The target is the N-terminal domain of a Chloroflexota protein, annotated as resembling the catalytic domain of pyrroline-5-carboxylate reductase. Its binding site is made mostly of loops, edged by helices, and mixes prolines and other nonpolar residues with charged ones.

Target sequence: MNPKIVAVIGGTGKEGAGLAFRWAHAGWSVIIGSRDAGRAAEKAAEINTELKLSGESAVRGMANADAAAAAPLVVISVPYDAHESTVTGLKDVLQGKIVIDVTVPMNPPEIRTVYVPVGKSACLEAQAILGSGATVIAAFQNVSAVHLKNLDHALDCDVLVCGDDEAAKAEAMGLVEAVGMRGIDAGKLANAVAVESLTPVLLHINKKYKVKGAGIRITGL

The starting design is an 87-residue minibinder: SDDDDDGGPDGEFEREFRRTSFSFFFVAHEIYDPEFDPDDPKIKRKIRDMRIEYTARLNALREKFPDNADQQARIQKALEYLDRFKQ

Folding the sequences together gives this model.
Amino acid sequence: MNPKIVAVIGGTGKEGAGLAFRWAHAGWSVIIGSRDAGRAAEKAAEINTELKLSGESAVRGMANADAAAAAPLVVISVPYDAHESTVTGLKDVLQGKIVIDVTVPMNPPEIRTVYVPVGKSACLEAQAILGSGATVIAAFQNVSAVHLKNLDHALDCDVLVCGDDEAAKAEAMGLVEAVGMRGIDAGKLANAVAVESLTPVLLHINKKYKVKGAGIRITGL
Amino acid sequence: SDDDDDGGPDGEFEREFRRTSFSFFFVAHEIYDPEFDPDDPKIKRKIRDMRIEYTARLNALREKFPDNADQQARIQKALEYLDRFKQ
């Protein structure tokens, strides 16, 4: 059983910072990672001010490798174009970790059409780089950052979770519940392509129906 | 260790080109997010500013590292990629 410590690699962006905000609010020890330790520290301080956190409860910010080293659960929240280089650079420190990869394959400026990478999914590409010493879980790709920092807003979106290790998926479910959402076991990591592909579909729906935070719910549960 | 840390011109190019590329990837990711609206004047300005800044950075790299044909080709491909972000 892992302690409630989570590192968010590339956690200065809207999605990563929003998740970090929710996890810190839920009482997790949160570490923001960035290529620039100063930017990570600034984002951490911002979250601490917003949530009135201090001392042992405070969010920390540091360089990506240091953040990854300090937590058993490591979230990857970088643009897809930065994904391969980021995962490759963290390979050694990620051995022994559960890696929750939030990354969505995208080919901007076109962001409303599914983009399937050569390795079938960002999560499978990450697992291939890391080898068997780290466990990759797909989660949060279908979660909009729009409402994450609004604690008064009910988060009614389900989170689909894919992975090959049942204990690691259970750890990821803890992170989903800490955000305030329902986690749904969506099978093996091979299914990650379906979860990652929801983002451009939801972006199309946002535009078509003039909304900002469309999500999904699994009915019949 | 890796080759990016040698003190030679090729190592310096790789560090600067990678830094420029990663900076661009993160800026583009923030613009092309779930709230993206291409008709918003604020978003149009952000896209224009991004293209201006990274074109200037890539042109500076082209001038700083003029001697390696492969490096020049990579810079040229990056400049062409920026054209995809015309409003």
């Amino acid at each position: 059983m892992n302690p409630k410590i989570v590192a968010v690699i590339g956690g200065t962006g809207k999605e990563g910072a929003g998740l970090a905000f929710r996890w810190a609010h839920a009482g997790w020890s949160v570490i923001i990672g960035s290529r620039d330790a100063g930017r990570a520290a600034e984002k951490a301080a911002e979250i601490n001010t917003e949530l009135k956190l201090s001392g042992e409860s405070a969010v920390r910010g540091m360089a990506n490798a240091d953040a990854a080293a300090a937590a058993p659960l490591v979230v990857i929240s970088v643009p897809y174009d930065a994904h391969e280089s980021t995962v490759t650079g963290l390979k050694d420190v990620l051995q022994g970790k559960i890696v929750i990869d939030v990354t969505v394959p995208m080919n901007p400026p076109e962001i409303r059409t599914v983009y399937v990478p050569v390795g079938k999914s960002a999560c499978l590409e990450a697992q291939a780089i890391l080898g068997s010493g780290a466990t990759v879980i797909a989660a949060f790709q279908n979660v909009s950052a729009v409402h994450l920092k609004n604690l008064d807003h009910a988060l009614d979106c389900d989170v689909l979770v894919c992975g090959d290790d049942e204990a690691a998926k259970a750890e990821a479910m803890g992170l989903v519940e800490a955000v305030g959402m329902r986690g749904i076991d969506a099978g093996k990591l091979a299914n990650a392509v379906a979860v990652e592909s929801l983002t451009p579909v939801l972006l199309h729906i946002n535009k078509k129906y003039k909304v900002k935070g469309a999500g999904i719910r699994i009915t019949g549960l | 260790s890796d080759d990016d840390d040698d003190g030679g011109p090729d190592g310096e190019f790789e560090r600067e080109f990678r830094r420029t590329s990663f900076s661009f990837f993160f800026v583009a990711h923030e613009i092309y997010d779930p709230e993206f609206d291409p008709d918003d004047p604020k978003i149009k300005r952000k896209i224009r500013d991004m293209r201006i800044e990274y074109t200037a950075r890539l042109n500076a790299l082209r001038e700083k590292f003029p001697d390696n044909a492969d490096q020049q080709a990579r810079i040229q491909k990056a400049l062409e990629y920026l054209d995809r972000f015309k409003q």

All structures and outcomes here come from evaluating modelled interfaces, not from measurement.

At the start, the binder's first helix lays F22, F25, F26 and H29 against the target's V78–S85 stretch and R35. Binder Y32, along with R84 and F85 from the third helix, meets the target's N107–I111 loop, while binder D33 forms a salt bridge with target K14. Each trial makes swaps in the baseline, meaning the best design so far, and a swap always names a binder residue.

The first trial is P34Q, at the end of the first helix. For this binder, predicted association with the target is favored over the baseline. Proline touched only target L203. Glutamine keeps that contact, reaches target S144 and makes a backbone hydrogen bond with target N206, while binder E30 settles against target G13 and K14. Replacing the rigid proline may let this end of the helix seat better. Q34 joins the baseline.

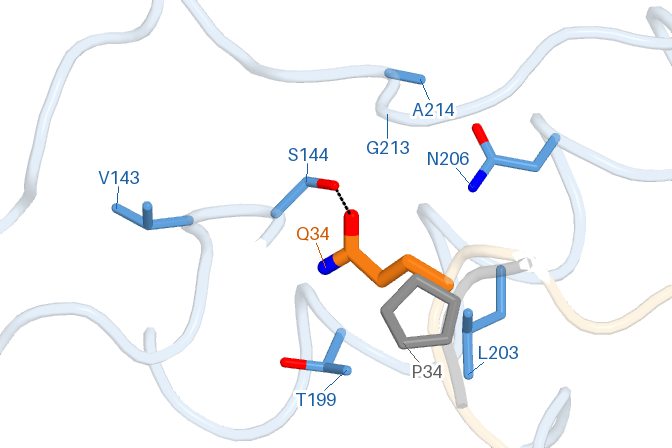
P34Q near target S144, L203 and N206, with the old side chain gray, the new one orange and target residues blue. These views use one predicted model apiece and draw its polar contacts as dashes; only those that persist from model to model count as bonds in the text.

Trial 2 pairs D39S, in the loop after the first helix, with F85I in the third helix. By the model's reckoning, this variant is a far weaker binder, and it is dropped. D39 only grazed target K207, whereas F85 lay against target P108 and P109. Aromatic rings stack well on prolines, so losing F85 is the likelier cause, but the variant has no reliable modelled position to inspect.

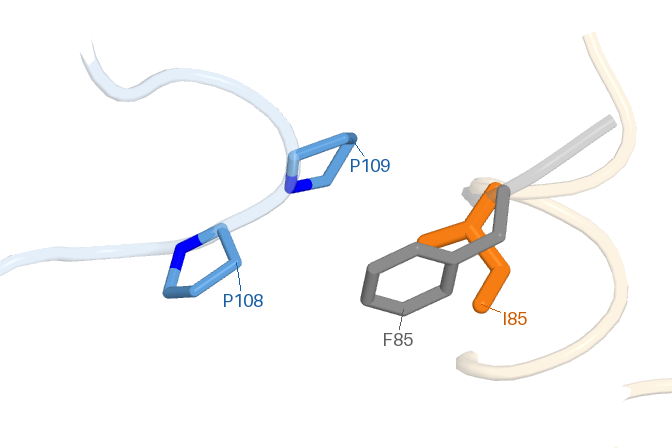
F85I beside target P108 and P109, with the variant laid onto the earlier design's pose.

Trial 3 combines F26L, E30Y and Y32S in the first helix with F85Y. Following these swaps, the binder is expected to bind much less tightly. F26 covered target R35, V78 and P79, E30 hydrogen-bonded to target K14, and Y32 and F85 shared the target's P108–P109 pair. With all these contacts disturbed together, the model cannot place the binder with confidence, and no single swap can be blamed. The baseline stands.

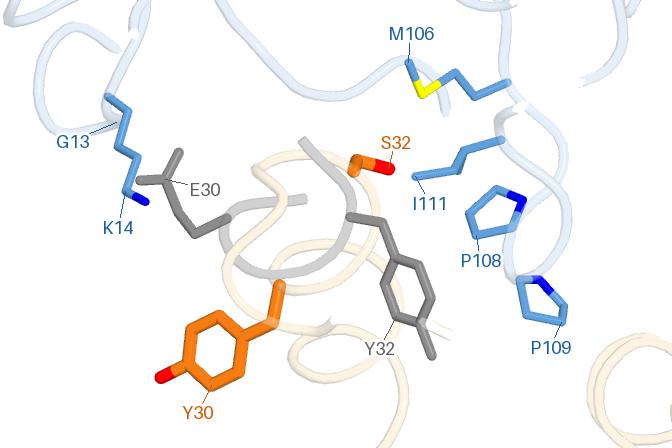
Y32S and E30Y, with target G13, K14, P108, P109 and I111.

Trial 4 makes F25K in the first helix and R84L in the third. Predicted association is strongly disfavored relative to the baseline, so neither is kept. F25 rested on target D81, and R84 hydrogen-bonded to target N107 and the backbone of P108. Leucine cannot make those bonds, and lysine, though opposite in charge to D81, lacks a broad flat face. Either loss could matter, and again no dependable binding arrangement emerges.

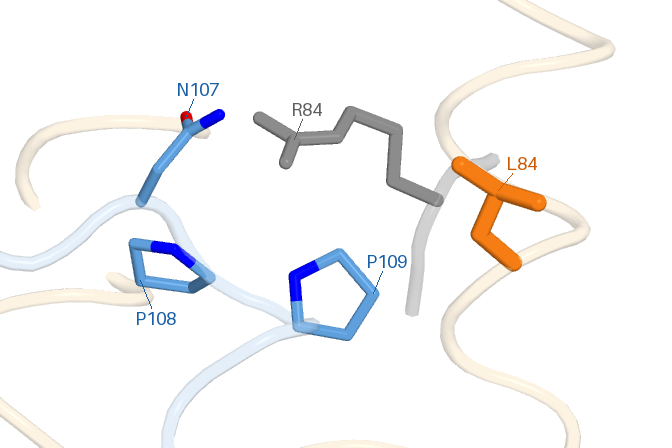
R84L beside target N107, P108 and P109.

Trial 5 is F36W, in the loop after the first helix. The model rates it a far weaker binder, and it is discarded. Tryptophan keeps phenylalanine's contacts with target I111 and R112 and even adds P109. Elsewhere, though, binder F26 loses target R35, and binder E30 loses target G13 and a hydrogen bond to K14. The larger ring may gain its local contact by shifting the first helix.

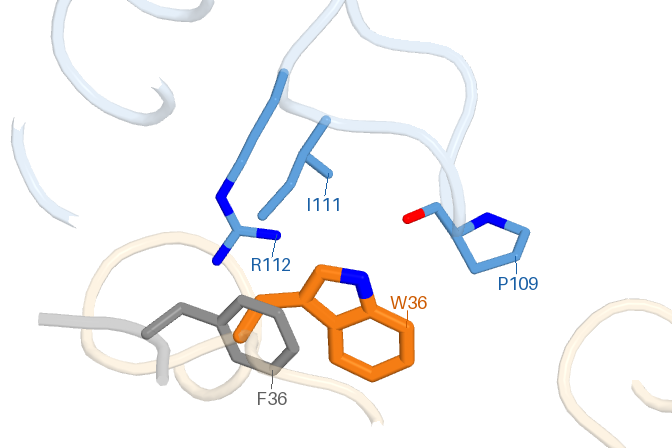
F36W against target P109, I111 and R112.

Trial 6 brings S23D and D33M, both in the first helix. The binder is now predicted to bind more tightly. S23 hardly reached target R35, but aspartate forms salt bridges with target R35 and R39. M33 gives up the salt bridge to target K14 and instead packs against target M106 and L203, while binder Q34 picks up K14. Both swaps suit their surroundings, an acid by arginines and a nonpolar chain by nonpolar ones, so the credit cannot be divided. Both enter the baseline.

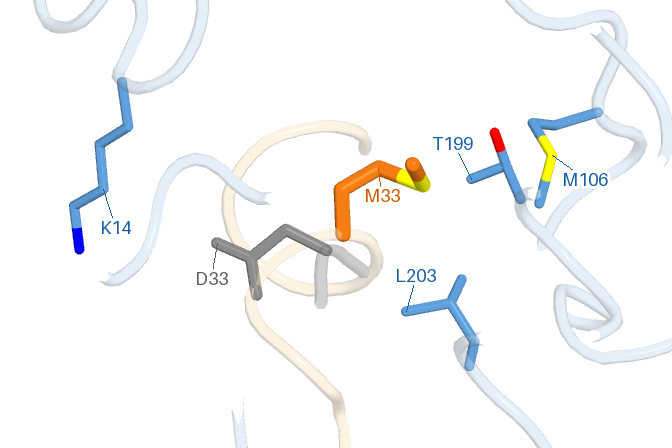
D33M among target K14, M106, T199 and L203.

Trial 7 makes the neighboring loop swaps E35K and F36M. Computed association is disfavored relative to the baseline, which stays unchanged. E35 hydrogen-bonded to target N206 and the backbone of G213, and lay against K212, whereas lysine touches only target L203. M36 loses the backbone hydrogen bond to target R112. Those lost bonds may explain the result, as may the extra positive charge near a basic part of the target.

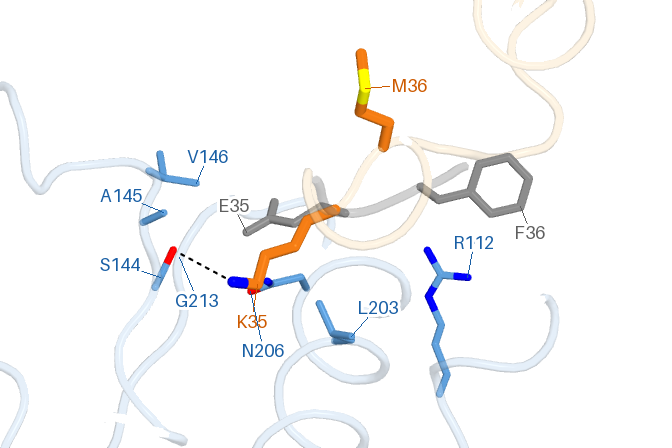
E35K and F36M, with target R112, L203, N206 and G213.

Trial 8 shortens an acid in the first helix, E30D. By the model's reckoning, it binds about as well as the baseline. Aspartate still packs on target G13 and K14 and hydrogen-bonds to the K14 backbone, so either length seems to serve here. Elsewhere, binder R19 gains a salt bridge with target D36 and binder F26 reaches target G10, while binder F22 leaves target S85. The baseline keeps E30.

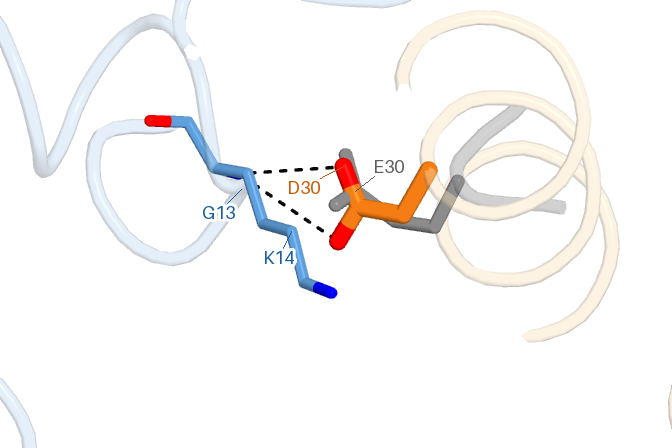
E30D beside target G13 and K14.

Trial 9 combines A28R, H29D and E30D in the first helix with F36Q in the loop. Following these swaps, tighter binding is predicted. A28 had no steady contact, but arginine forms a salt bridge with target D81 and lies against P108. D29 stays on target P79, D30 keeps glutamate's contacts, and binder Y81 trades a hydrogen bond with target D81 for one to the P108 backbone. Q36 lets go of target R112, so that contact appears dispensable. R28 is an attractive explanation, though it is not isolated. All four swaps are carried forward.

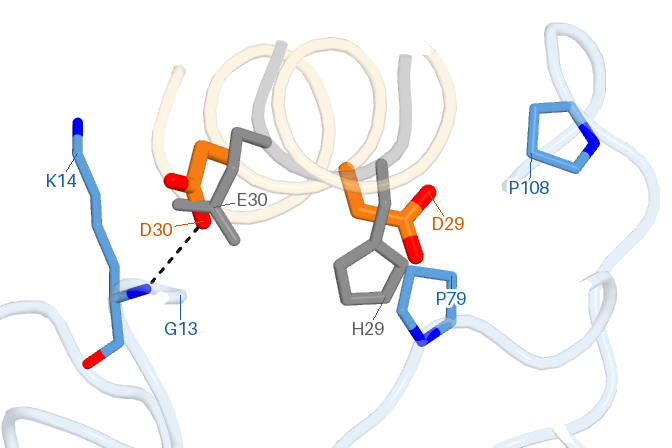
E30D and H29D, with target G13, K14, P79 and P108.

Trial 10 makes R18Q, F25W, F26Y and R28M, all in the first helix. Predicted association is less favorable than the baseline's, and the set is dropped. Position 18 only brushes target S85 either way, and W25 adds target A82. However, Y26 holds target V78 and P79 while losing G10 and G13, perhaps because its hydroxyl fits poorly there. M28, having no charge, loses the salt bridge to target D81, and it leaves P108 too.

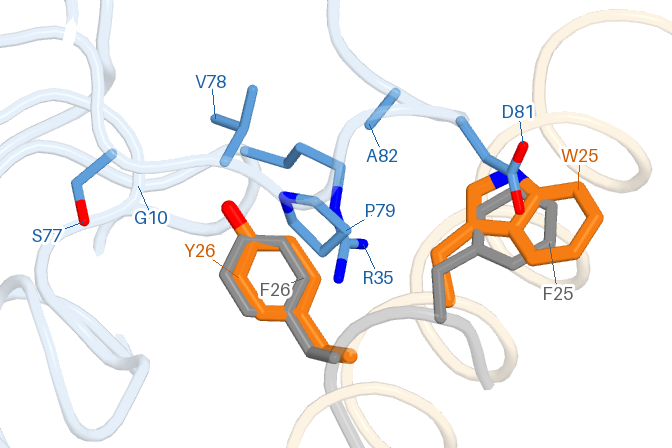
F26Y and F25W, with target G10, V78, P79, D81 and A82.

Trial 11 lengthens two acids in the first helix, D23E and D29E. The model makes this a weaker binder, so the baseline keeps both aspartates. E29 still sits on target P79, but E23 only skims target R39, where D23 had a salt bridge. The charges are unchanged, which suggests that the position of the carboxylate matters as well as its sign.

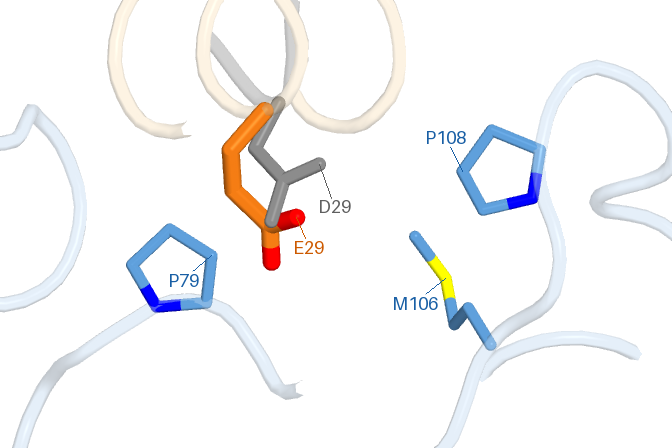
D29E near target P79, M106 and P108.

Trial 12 makes R19M, F25L and D29Y in the first helix and Y81D in the third. Binding is expected to be much looser, and none is kept. M19 removes a positive charge from beside target R39 and packs on target R35 and D36, while L25 and Y29 both retain target P79. The conspicuous loss is at binder position 81, where tyrosine packed on target P108 and hydrogen-bonded to its backbone, and aspartate makes no lasting contact. Binder R84 also leaves target P109, so a weakened hold on the proline pair is a plausible cause.

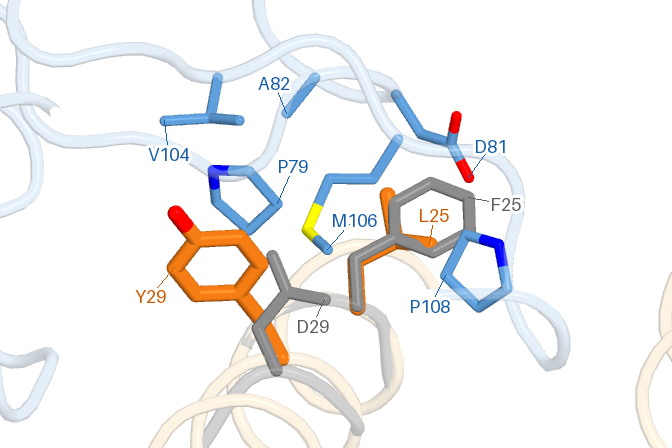
F25L and D29Y, with target P79, D81, A82 and P108.

Trial 13 pairs F22Y with D23F in the first helix. Modelled association is disfavored relative to the baseline, which stands. Y22 touches target R35 and A82 just as phenylalanine did. F23 can lie against target R39 but cannot pair with its charge. As in trial 11, the setback accompanies the loss of that salt bridge, although both trials include a second swap.

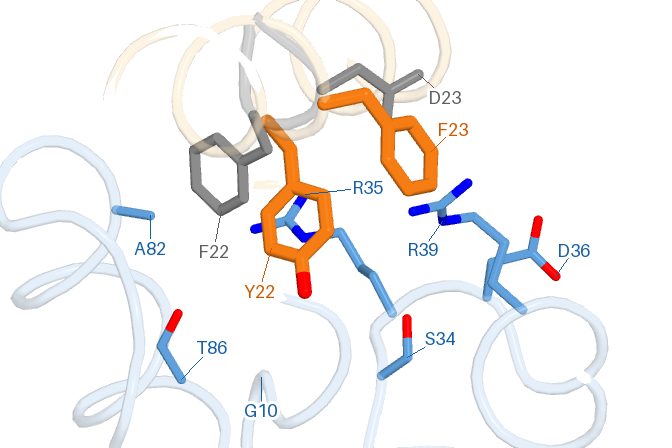
F22Y and D23F, with target R35, R39 and A82.

Trial 14 makes D29H, D30E and M33D in the first helix, plus Q87N at the binder's C-terminus. By the model's reckoning, this is a far weaker binder, and it is set aside. H29 keeps target P79, E30 keeps the hydrogen bond to target K14, and position 87 stays off the interface. D33, however, loses methionine's contact with target M106 without recovering its original salt bridge. An unpaired charge by a nonpolar patch is probably costly, and binder D23 also parts from target R39.

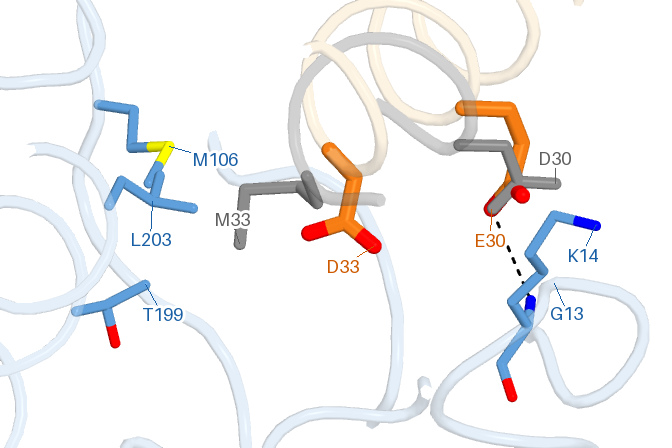
D30E and M33D, with target G13, K14, M106 and L203.

Trial 15 makes R18N and R28A in the first helix. The binder is predicted to bind less tightly, so both arginines stay. Position 18 is marginal before and after, whereas alanine at 28 is too short to reach target D81 or P108. Together with trial 10, this supports a role for R28, with the caveat that R18 changed both times.

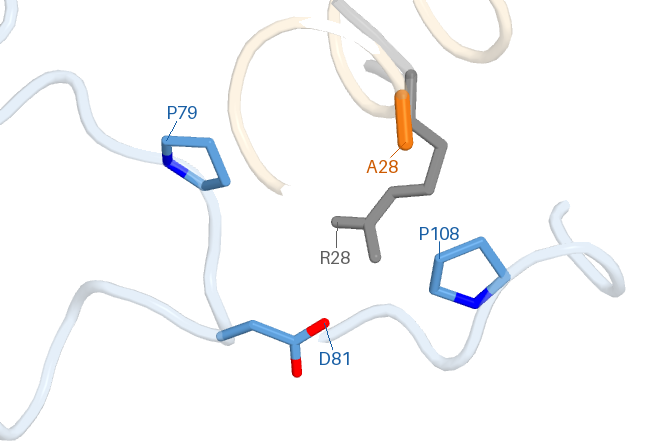
R28A near target P79, D81 and P108.

Trial 16 combines F25I, D30E and Y32F in the first helix with E35L in the loop. Computed association is strongly disfavored, and the baseline holds. I25 keeps target P79 and D81, F32 keeps target P109 and I111, and position 35 has no steady contact either way. E30 now scarcely reaches target G13 and K14, and binder D23 loses target R39. Since glutamate served well at 30 earlier, the combination may be displacing the helix, but the contacts do not reveal which swap is responsible.

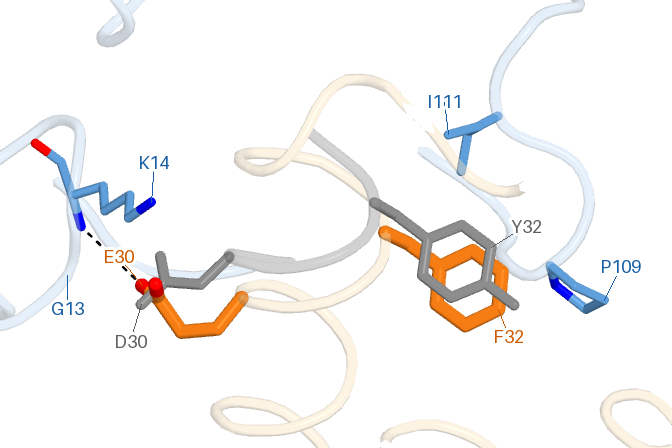
Y32F and D30E, with target G13, K14, P109 and I111.

Trial 17 makes F26H and M33L in the first helix. The model rates this variant a weaker binder, and it is dropped. L33 still packs on target M106. H26 retains target G10 and P79 but loses G13 and V78, suggesting that the smaller, more polar ring fills this spot less well than phenylalanine.

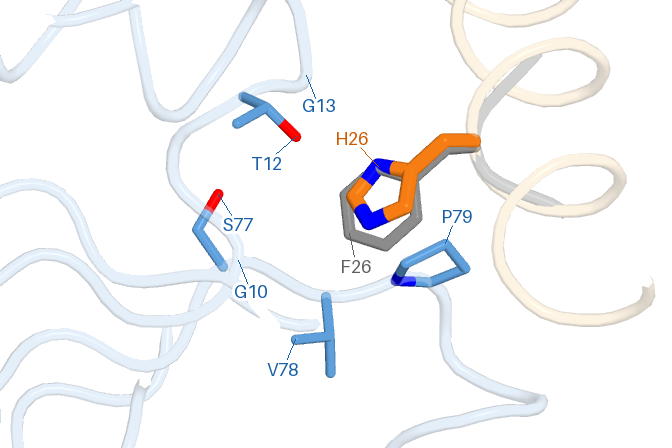
F26H among target G10, G13, V78 and P79.

The best design overall comes from trial 9 and carries S23D, A28R, H29D, E30D, D33M, P34Q and F36Q. It is predicted to bind far better than the start, and its interface is modelled with confidence.

Final sequence: SDDDDDGGPDGEFEREFRRTSFDFFFVRDDIYMQEQDPDDPKIKRKIRDMRIEYTARLNALREKFPDNADQQARIQKALEYLDRFKQ

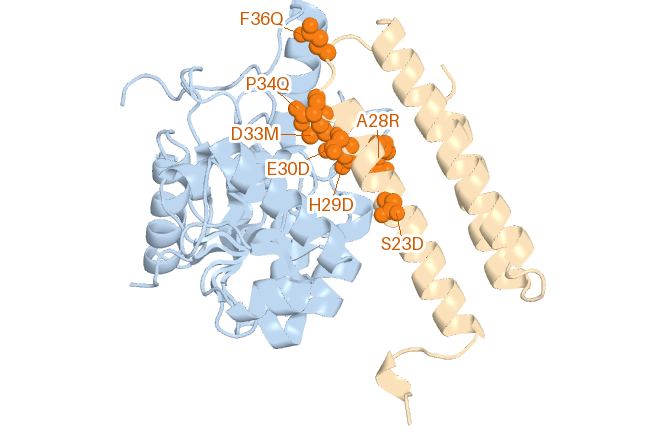
The whole final complex, with the target pale blue, the binder pale orange and side chains that differ from the start as orange spheres.

The predictions favor a binder whose first helix carries most of the interface, though most swaps came in groups and individual preferences remain inferences. They favor phenylalanine at binder position 26, against target G10, G13, V78 and P79, flanked by aromatic rings at 22 and 25. Around these, they favor aspartate at 23 for target R39, arginine at 28 for target D81, and a small acid at 30 for the backbone of target K14. Position 33 suits a nonpolar chain such as methionine against target M106, and 34 suits glutamine over proline. Binder Y32, Y81, R84 and F85 complete the interface around the target's P108–I111 loop.

The predictions argue against tryptophan at 36, lengthening or neutralizing D23, removing R28, returning an acid to 33, and stripping aromatic rings from the target's proline pair. They also caution against adding local bulk when it comes at the cost of contacts along the first helix.